Biochemist: The target is a bacterial CXXX repeat peptide modification system protein.

Target sequence: MNRKILATVTEEERDVVEELYERIYSLKSFIRLLSEKKLEPNEQNFLYKKILNDWYDTKKRYDYWWQNTVQKYNLSKNDIEKLYMDFGKMQIYPID

Starting nanobody: EVQLVESGGGLVQAGGSLRLSCVASGIITDGDLMAWYRQPPGNERDWVATILKDFIDYADSVKGRFTVSRDNAKNTLYLQMNSLEPEDTATYYCWDFFRDIWGQGTLVTVSS

Structure prediction before any mutation:
Amino acid sequence: MNRKILATVTEEERDVVEELYERIYSLKSFIRLLSEKKLEPNEQNFLYKKILNDWYDTKKRYDYWWQNTVQKYNLSKNDIEKLYMDFGKMQIYPID
Amino acid sequence: EVQLVESGGGLVQAGGSLRLSCVASGIITDGDLMAWYRQPPGNERDWVATILKDFIDYADSVKGRFTVSRDNAKNTLYLQMNSLEPEDTATYYCWDFFRDIWGQGTLVTVSS
């Protein structure tokens, strides 16, 4: 893929952000699935609260990872919301 | 692309009320999880309220004072804020969970 590569991160750094990314999207998918089911009100409230809290915590750690990574690799000139990771190649690239 | 625009913020005395609106540029339905967050000056963005179908939940600090609701015909999410306290001073943001989009925020200042 011919992308503009801004940095190549360490394997440990890639593993951390990939796990956070996958968890964010898995929890989002789970919430959508639960929203399509008929659950007892108490069970529904418990599950939504638990999953949303987990999602929120994971999202904070994901955002923190990006903030630290932007500092480490001197990417502060880039719009952090338009930075992406190729997990296989451990490469950060921009989408304009 | 869906955009969210908050309005209704302003300066209000403690004990007062405000109603915030969040208008979406696209269609929102009961299946969309929407939320209100707030960012007090110099602090992180804190969760305020969530609505998804008949599931509604509030942060402990606002329970009994704030009410979230939606009008899907108008693509609008509301936050009714009563018995406001100086600690409620913040920029309030609406958030569409599944689309992961935020509005620009509306400033609420509560004076003592």

Structural biologist: All structures and outcomes here are computed predictions, not measurements.

Biochemist: Numbering sequentially along each chain, binder F55 in CDR2 packs against target N45, Y48, K49 and L52. How does F55→N affect binding strength?

Structural biologist: Predicted strength decreases, and no reliable pose emerges. In this setting, a small amide probably cannot replace the ring's broad packing. We keep the starting design as the baseline.

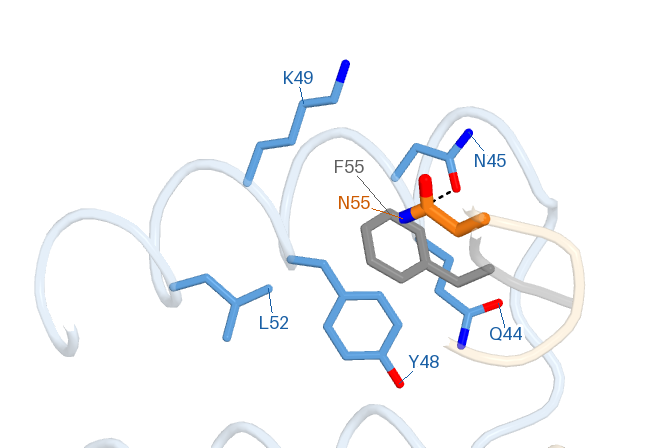
F55→N near target Y48, K49 and L52, with the old side chain gray, the new one orange and target residues blue. Here and below, any dashes link polar atoms that lie close in one sampled model; the text goes by what most predictions agree on, which may be fewer bonds.

Biochemist: Binder L52, also in CDR2, rests on target S35 and Y48. Would you expect L52→V to help engagement?

Structural biologist: Yes, it is predicted to help, and becomes the baseline. Valine still touches Y48, while binder G31 gains a backbone hydrogen bond to target S35. Binder K53 packs on S35 and bonds to the backbone of target L34. The loops may settle more favorably around this helix.

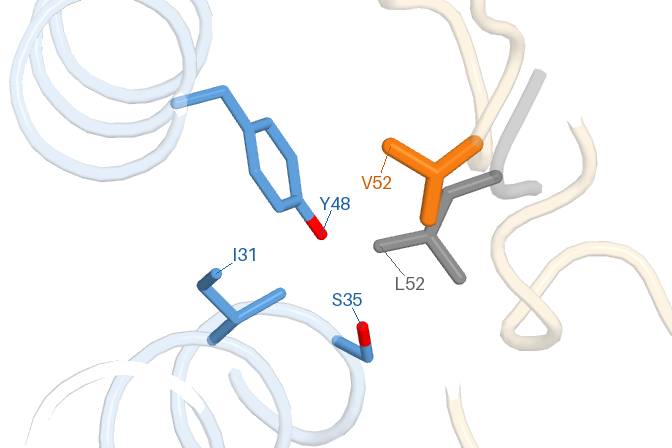
L52→V beside target I31, S35 and Y48.

Biochemist: With valine in place, binder F55 still covers target N45, Y48, K49 and L52. Up, down or flat after F55→N?

Structural biologist: Sharply down in the prediction, again without a trustworthy pose. This arrangement apparently still depends on the ring, so phenylalanine stays.

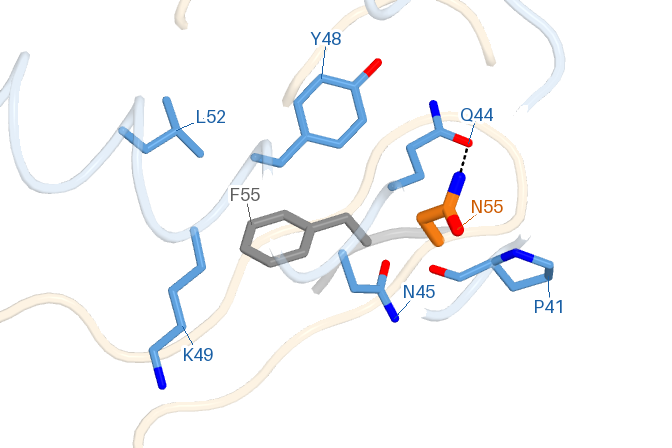
F55→N amid target Q44, N45, Y48, K49 and L52.

Biochemist: Binder D57 in CDR2 packs and forms a salt bridge with target K49. What is the impact of D57→P?

Structural biologist: Modelled binding weakens, so the baseline stands. Proline makes no consistent contact, and hydrogen bonds disappear between binder K53 and target Q44, and between binder F97's backbone and target K28. Here the charge pair seems to be lost without compensation.

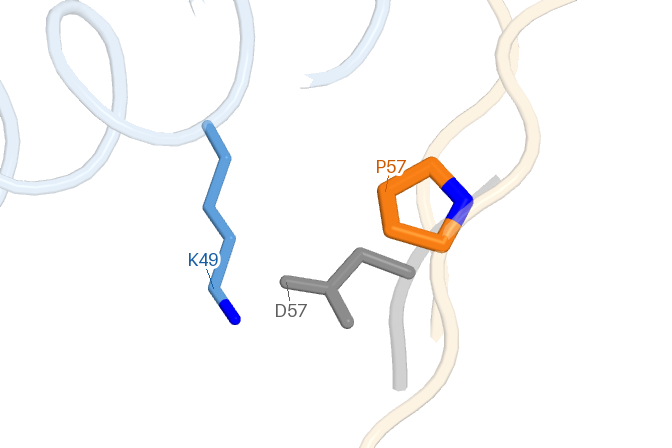
D57→P next to target K49.

Biochemist: In CDR3, binder F97 packs against target K28, I31 and W55, and its backbone bonds to K28. Should F97→W help?

Structural biologist: No, it should hinder engagement badly, and we drop it. The prediction finds no convincing placement, perhaps because the larger indole does not fit this site.

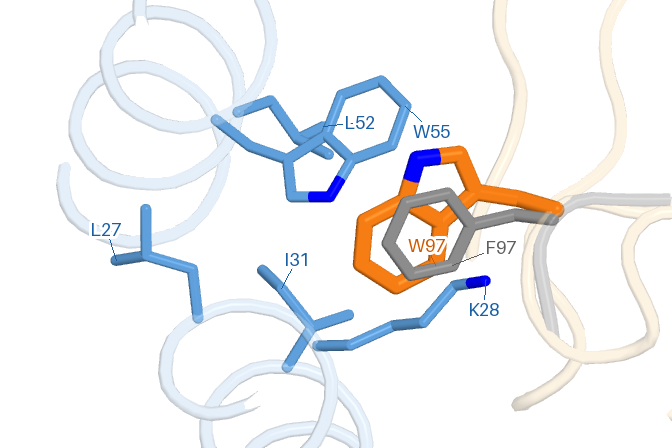
F97→W among target K28, I31, L52 and W55.

Biochemist: Which way does binding go with F97→L, at that same patch of target K28, I31 and W55?

Structural biologist: Down, by prediction, so F97 stays. Leucine reaches the same residues but loses the backbone bond to K28. The bonds from binder G31 to target S35 and binder K53 to target L34 also go. Hydrophobicity without a flat ring seems insufficient.

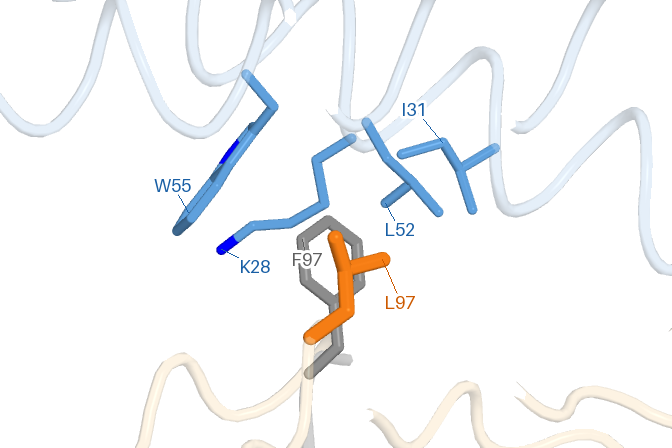
F97→L with target K28, I31, L52 and W55.

Biochemist: Binder W95 in CDR3 lies against target W55. What does W95→Y do to binding strength?

Structural biologist: Computed strength falls steeply, with no dependable pose. Tyrosine is aromatic too, but probably lacks the indole's broad surface for packing on W55. We retain tryptophan.

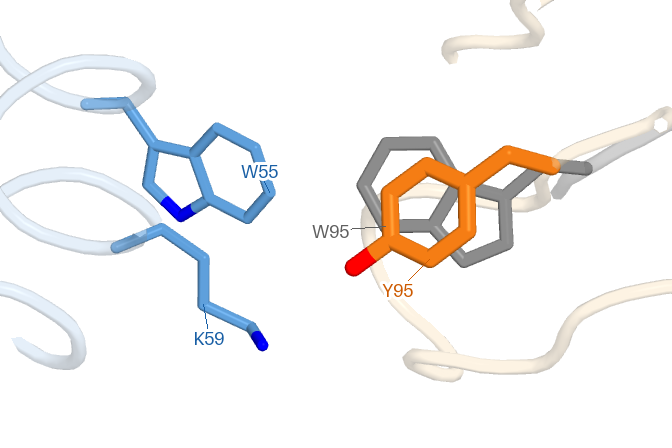
W95→Y near target W55 and K59.

Biochemist: Binder L33 in CDR1 touches target L52. Would L33→N improve engagement?

Structural biologist: No, it is expected to hurt greatly, and the binder's placement becomes uncertain. Burying an amide against leucine likely costs hydration without supplying a hydrogen-bond partner. L33 remains.

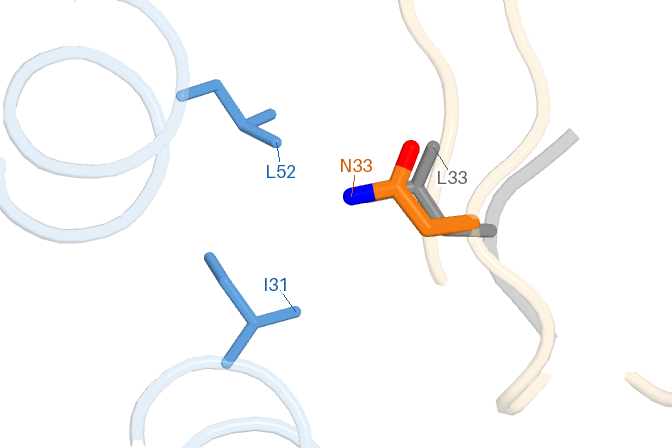
L33→N facing target I31 and L52.

Biochemist: Binder F98 in CDR3 packs on target K28, I31 and R32, with a backbone bond to K28. Up, down or flat for F98→N?

Structural biologist: Far down in the model, with no credible docking, so we discard it. Lysine and arginine have long hydrocarbon stems, which a ring presumably covers better than a short amide.

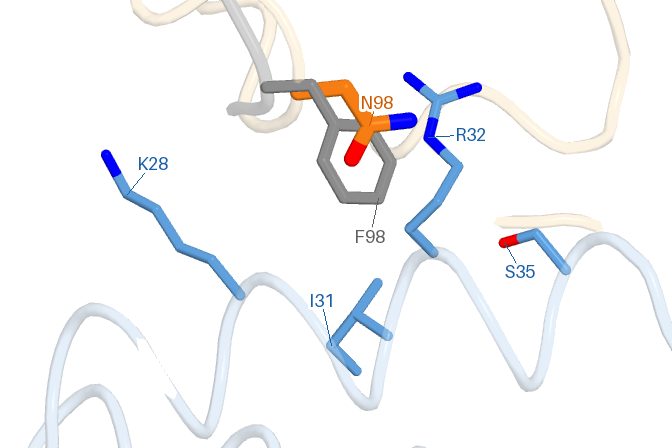
F98→N alongside target K28, I31, R32 and S35.

Biochemist: Returning to binder F97 and its packing on target K28, I31 and W55, what effect does F97→Q have?

Structural biologist: Predicted binding drops heavily, and the pose is unresolved. A flexible polar chain seems poorly suited to this largely nonpolar patch. The baseline is unchanged.

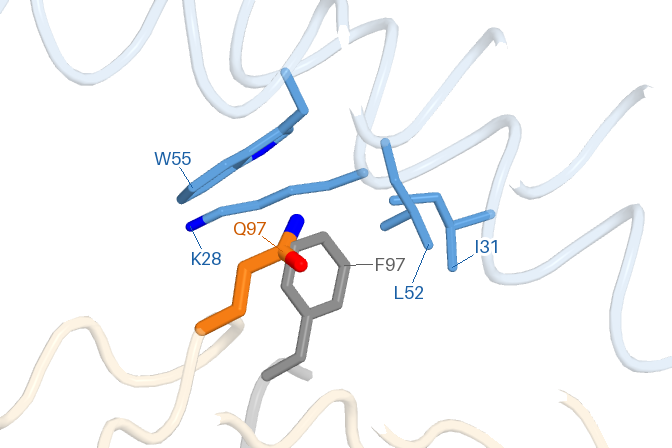
F97→Q surrounded by target K28, I31, L52 and W55.

Biochemist: Binder F55 spans target N45, Y48, K49 and L52, while binder D57 pairs with K49. Would you expect F55→N/D57→P to help?

Structural biologist: Yes, it should help, and it becomes the baseline, although each mutation alone was unfavorable. The pose shifts. Binder N55 hydrogen-bonds to target Q44, Y48 and the S35 backbone, and binder P57 packs on Q44, N45 and Y48.

Framework residues join in: binder Y37 bonds to target N53, and binder W47 packs on target K49. Binder T50 meets Y48, while the G31 and K53 contacts gained with valine disappear. The mutations probably work together by allowing a seating that neither supports alone.

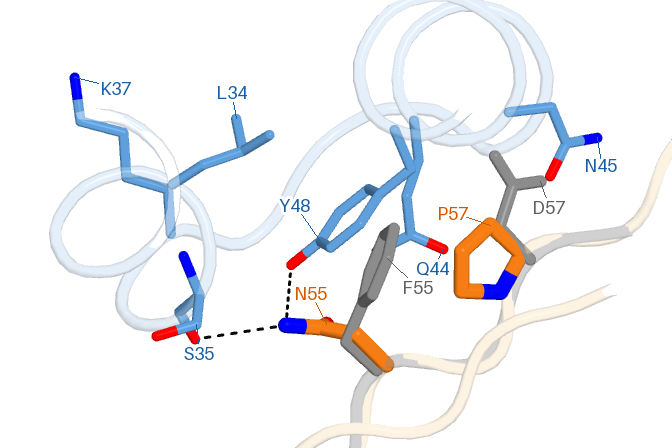
F55→N/D57→P near target S35, Q44, N45 and Y48, with the old binder laid onto the new pose.

Biochemist: Binder D100 in CDR3 packs on target W55 and forms a salt bridge with target K59. Which direction after D100→E?

Structural biologist: Strongly down, as computed, so aspartate stays. Glutamate keeps those contacts and adds a salt bridge to target K28. Other contacts appear too, but binder L33, Y37 and T50 lose target L52, N53 and Y48, respectively. The longer chain may pull the interface out of register.

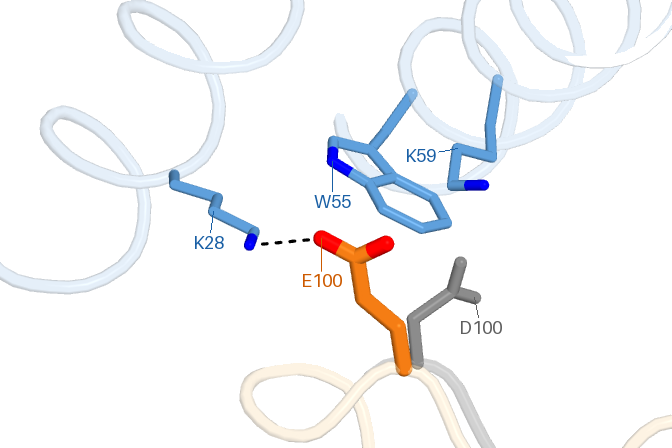
D100→E with target K28, W55 and K59.

Biochemist: Binder Y58 in CDR2 hydrogen-bonds through its backbone to target N45. How does Y58→I change binding strength?

Structural biologist: Predicted strength increases, and we carry it forward. Isoleucine keeps the same backbone bond, so the contacts do not explain the gain.

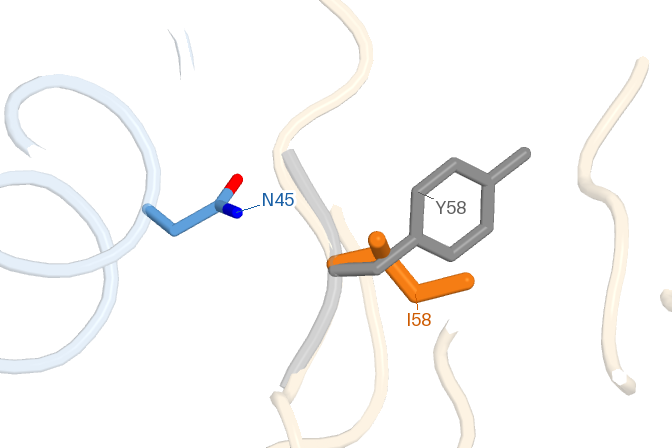
Y58→I beside target N45.

Biochemist: Binder F98 now rests on target K28 and R32, and binder D100 on target W55 and K59. Should F98→Y/D100→E aid engagement?

Structural biologist: No, the prediction is much poorer, and neither is kept. Tyrosine only grazes K28, I31 and R32, while glutamate bridges K28 and K59. Binder L33, Y37 and W47 lose target Y48, N53 and N45, respectively. D100→E was already harmful alone, so we cannot single out tyrosine.

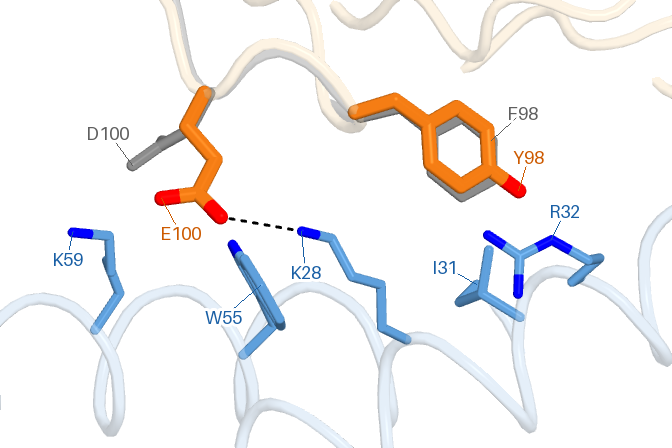
F98→Y/D100→E near target K28, I31, R32, W55 and K59.

Biochemist: In this pose, binder F97 contacts target K28, I31, L52 and W55. Up, down or flat with F97→I?

Structural biologist: Far down in the prediction, so the ring stays. Isoleucine holds only L52 and W55. Binder Y37 gains bonds to the target backbone, but binder L33 trades target Y48 and L52 for I31, and binder V52 loses Y48. The branched chain probably cannot span the site as phenylalanine does.

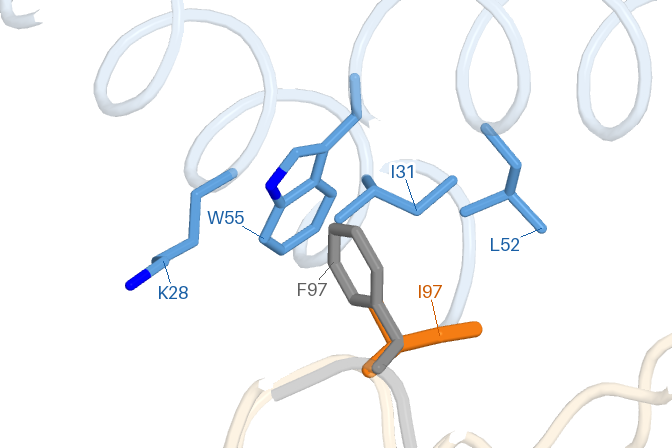
F97→I amid target K28, I31, L52 and W55.

Biochemist: Binder V52 now packs on target S35 and Y48. What is the impact of V52→F?

Structural biologist: Modelled binding strengthens, making this the baseline. Phenylalanine keeps both partners. Binder K53 gains a hydrogen bond to S35, binder N55 packs on Y48, and binder L33 moves from Y48 to target I31. The ring may suit the shifted pose, though size alone is no explanation, since valine earlier beat leucine.

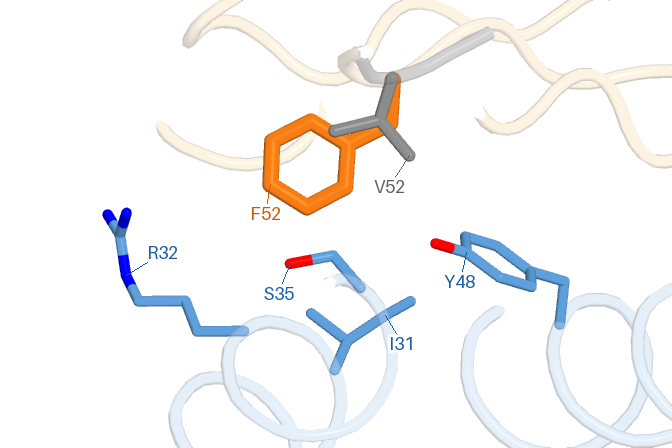
V52→F by target I31, R32, S35 and Y48.

Biochemist: Binder P57 sits against target Q44, N45 and Y48. Would P57→N help the binder engage?

Structural biologist: No, it is predicted to hinder, and proline stays. Asparagine keeps that packing and adds hydrogen bonds to Q44 and N45, but binder T50 loses target L52. Proline's rigidity may be worth more here than bonds that must compete with water.

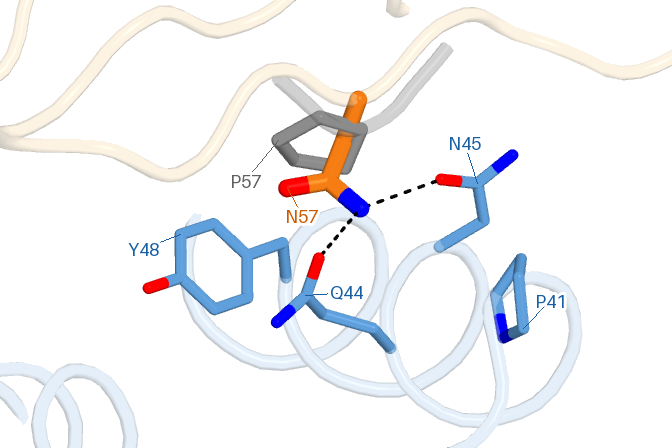
P57→N near target P41, Q44, N45 and Y48.

Biochemist: Binder F98 covers target K28, I31 and R32, its backbone bonded to K28. Where does F98→E take binding?

Structural biologist: Steeply down, according to the model, so we keep F98. Glutamate retains the backbone bond and forms a salt bridge with R32, but stops packing on K28 and I31. Despite new contacts elsewhere, binder L33 loses target I31 and L52, and binder Y37 loses target N53. Charge pairing apparently cannot replace the ring's coverage.

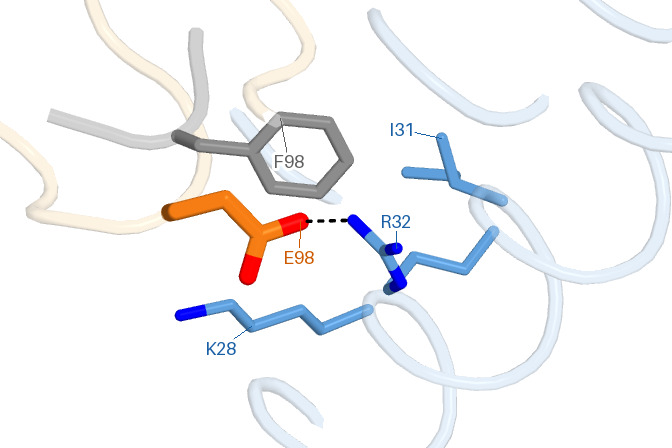
F98→E against target K28, I31 and R32.

Biochemist: Which design comes out best overall?

Structural biologist: The one carrying L52→F/F55→N/D57→P/Y58→I. Its predicted binding is far better than the start's, with a confidently modelled interface.

Final sequence: EVQLVESGGGLVQAGGSLRLSCVASGIITDGDLMAWYRQPPGNERDWVATIFKDNIPIADSVKGRFTVSRDNAKNTLYLQMNSLEPEDTATYYCWDFFRDIWGQGTLVTVSS

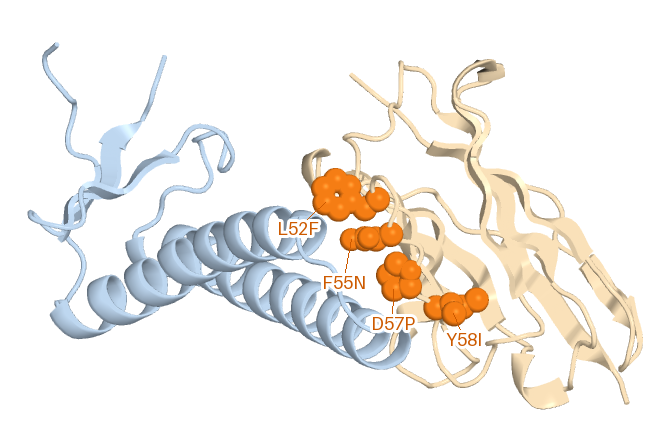
The final complex, with the target pale blue, the binder pale orange and side chains that differ from the start as orange spheres.

Biochemist: So what does this target want from a binder?

Structural biologist: The predictions favor nonpolar coverage of the helical surface around target K28, I31, R32, L52 and W55. The binder supplies it with phenylalanines at 97 and 98, tryptophan at 95 and leucine at 33. A short acid at binder 100 pairs with target K59.

Around target S35, Q44, N45 and Y48, they favor binder F52 for packing, with N55 for hydrogen bonds and P57 for compact, rigid contact, those last two introduced together. Isoleucine is preferred to tyrosine at binder 58, for unclear reasons. Binder Y37 and W47 extend the interface to target N53 and K49.

They argue against polar replacements at binder 33, 97 and 98, against larger or aliphatic residues at 97, and against shrinking W95 or lengthening D100. An added salt bridge or hydrogen bond is a poor predicted trade here when surrounding packing is lost.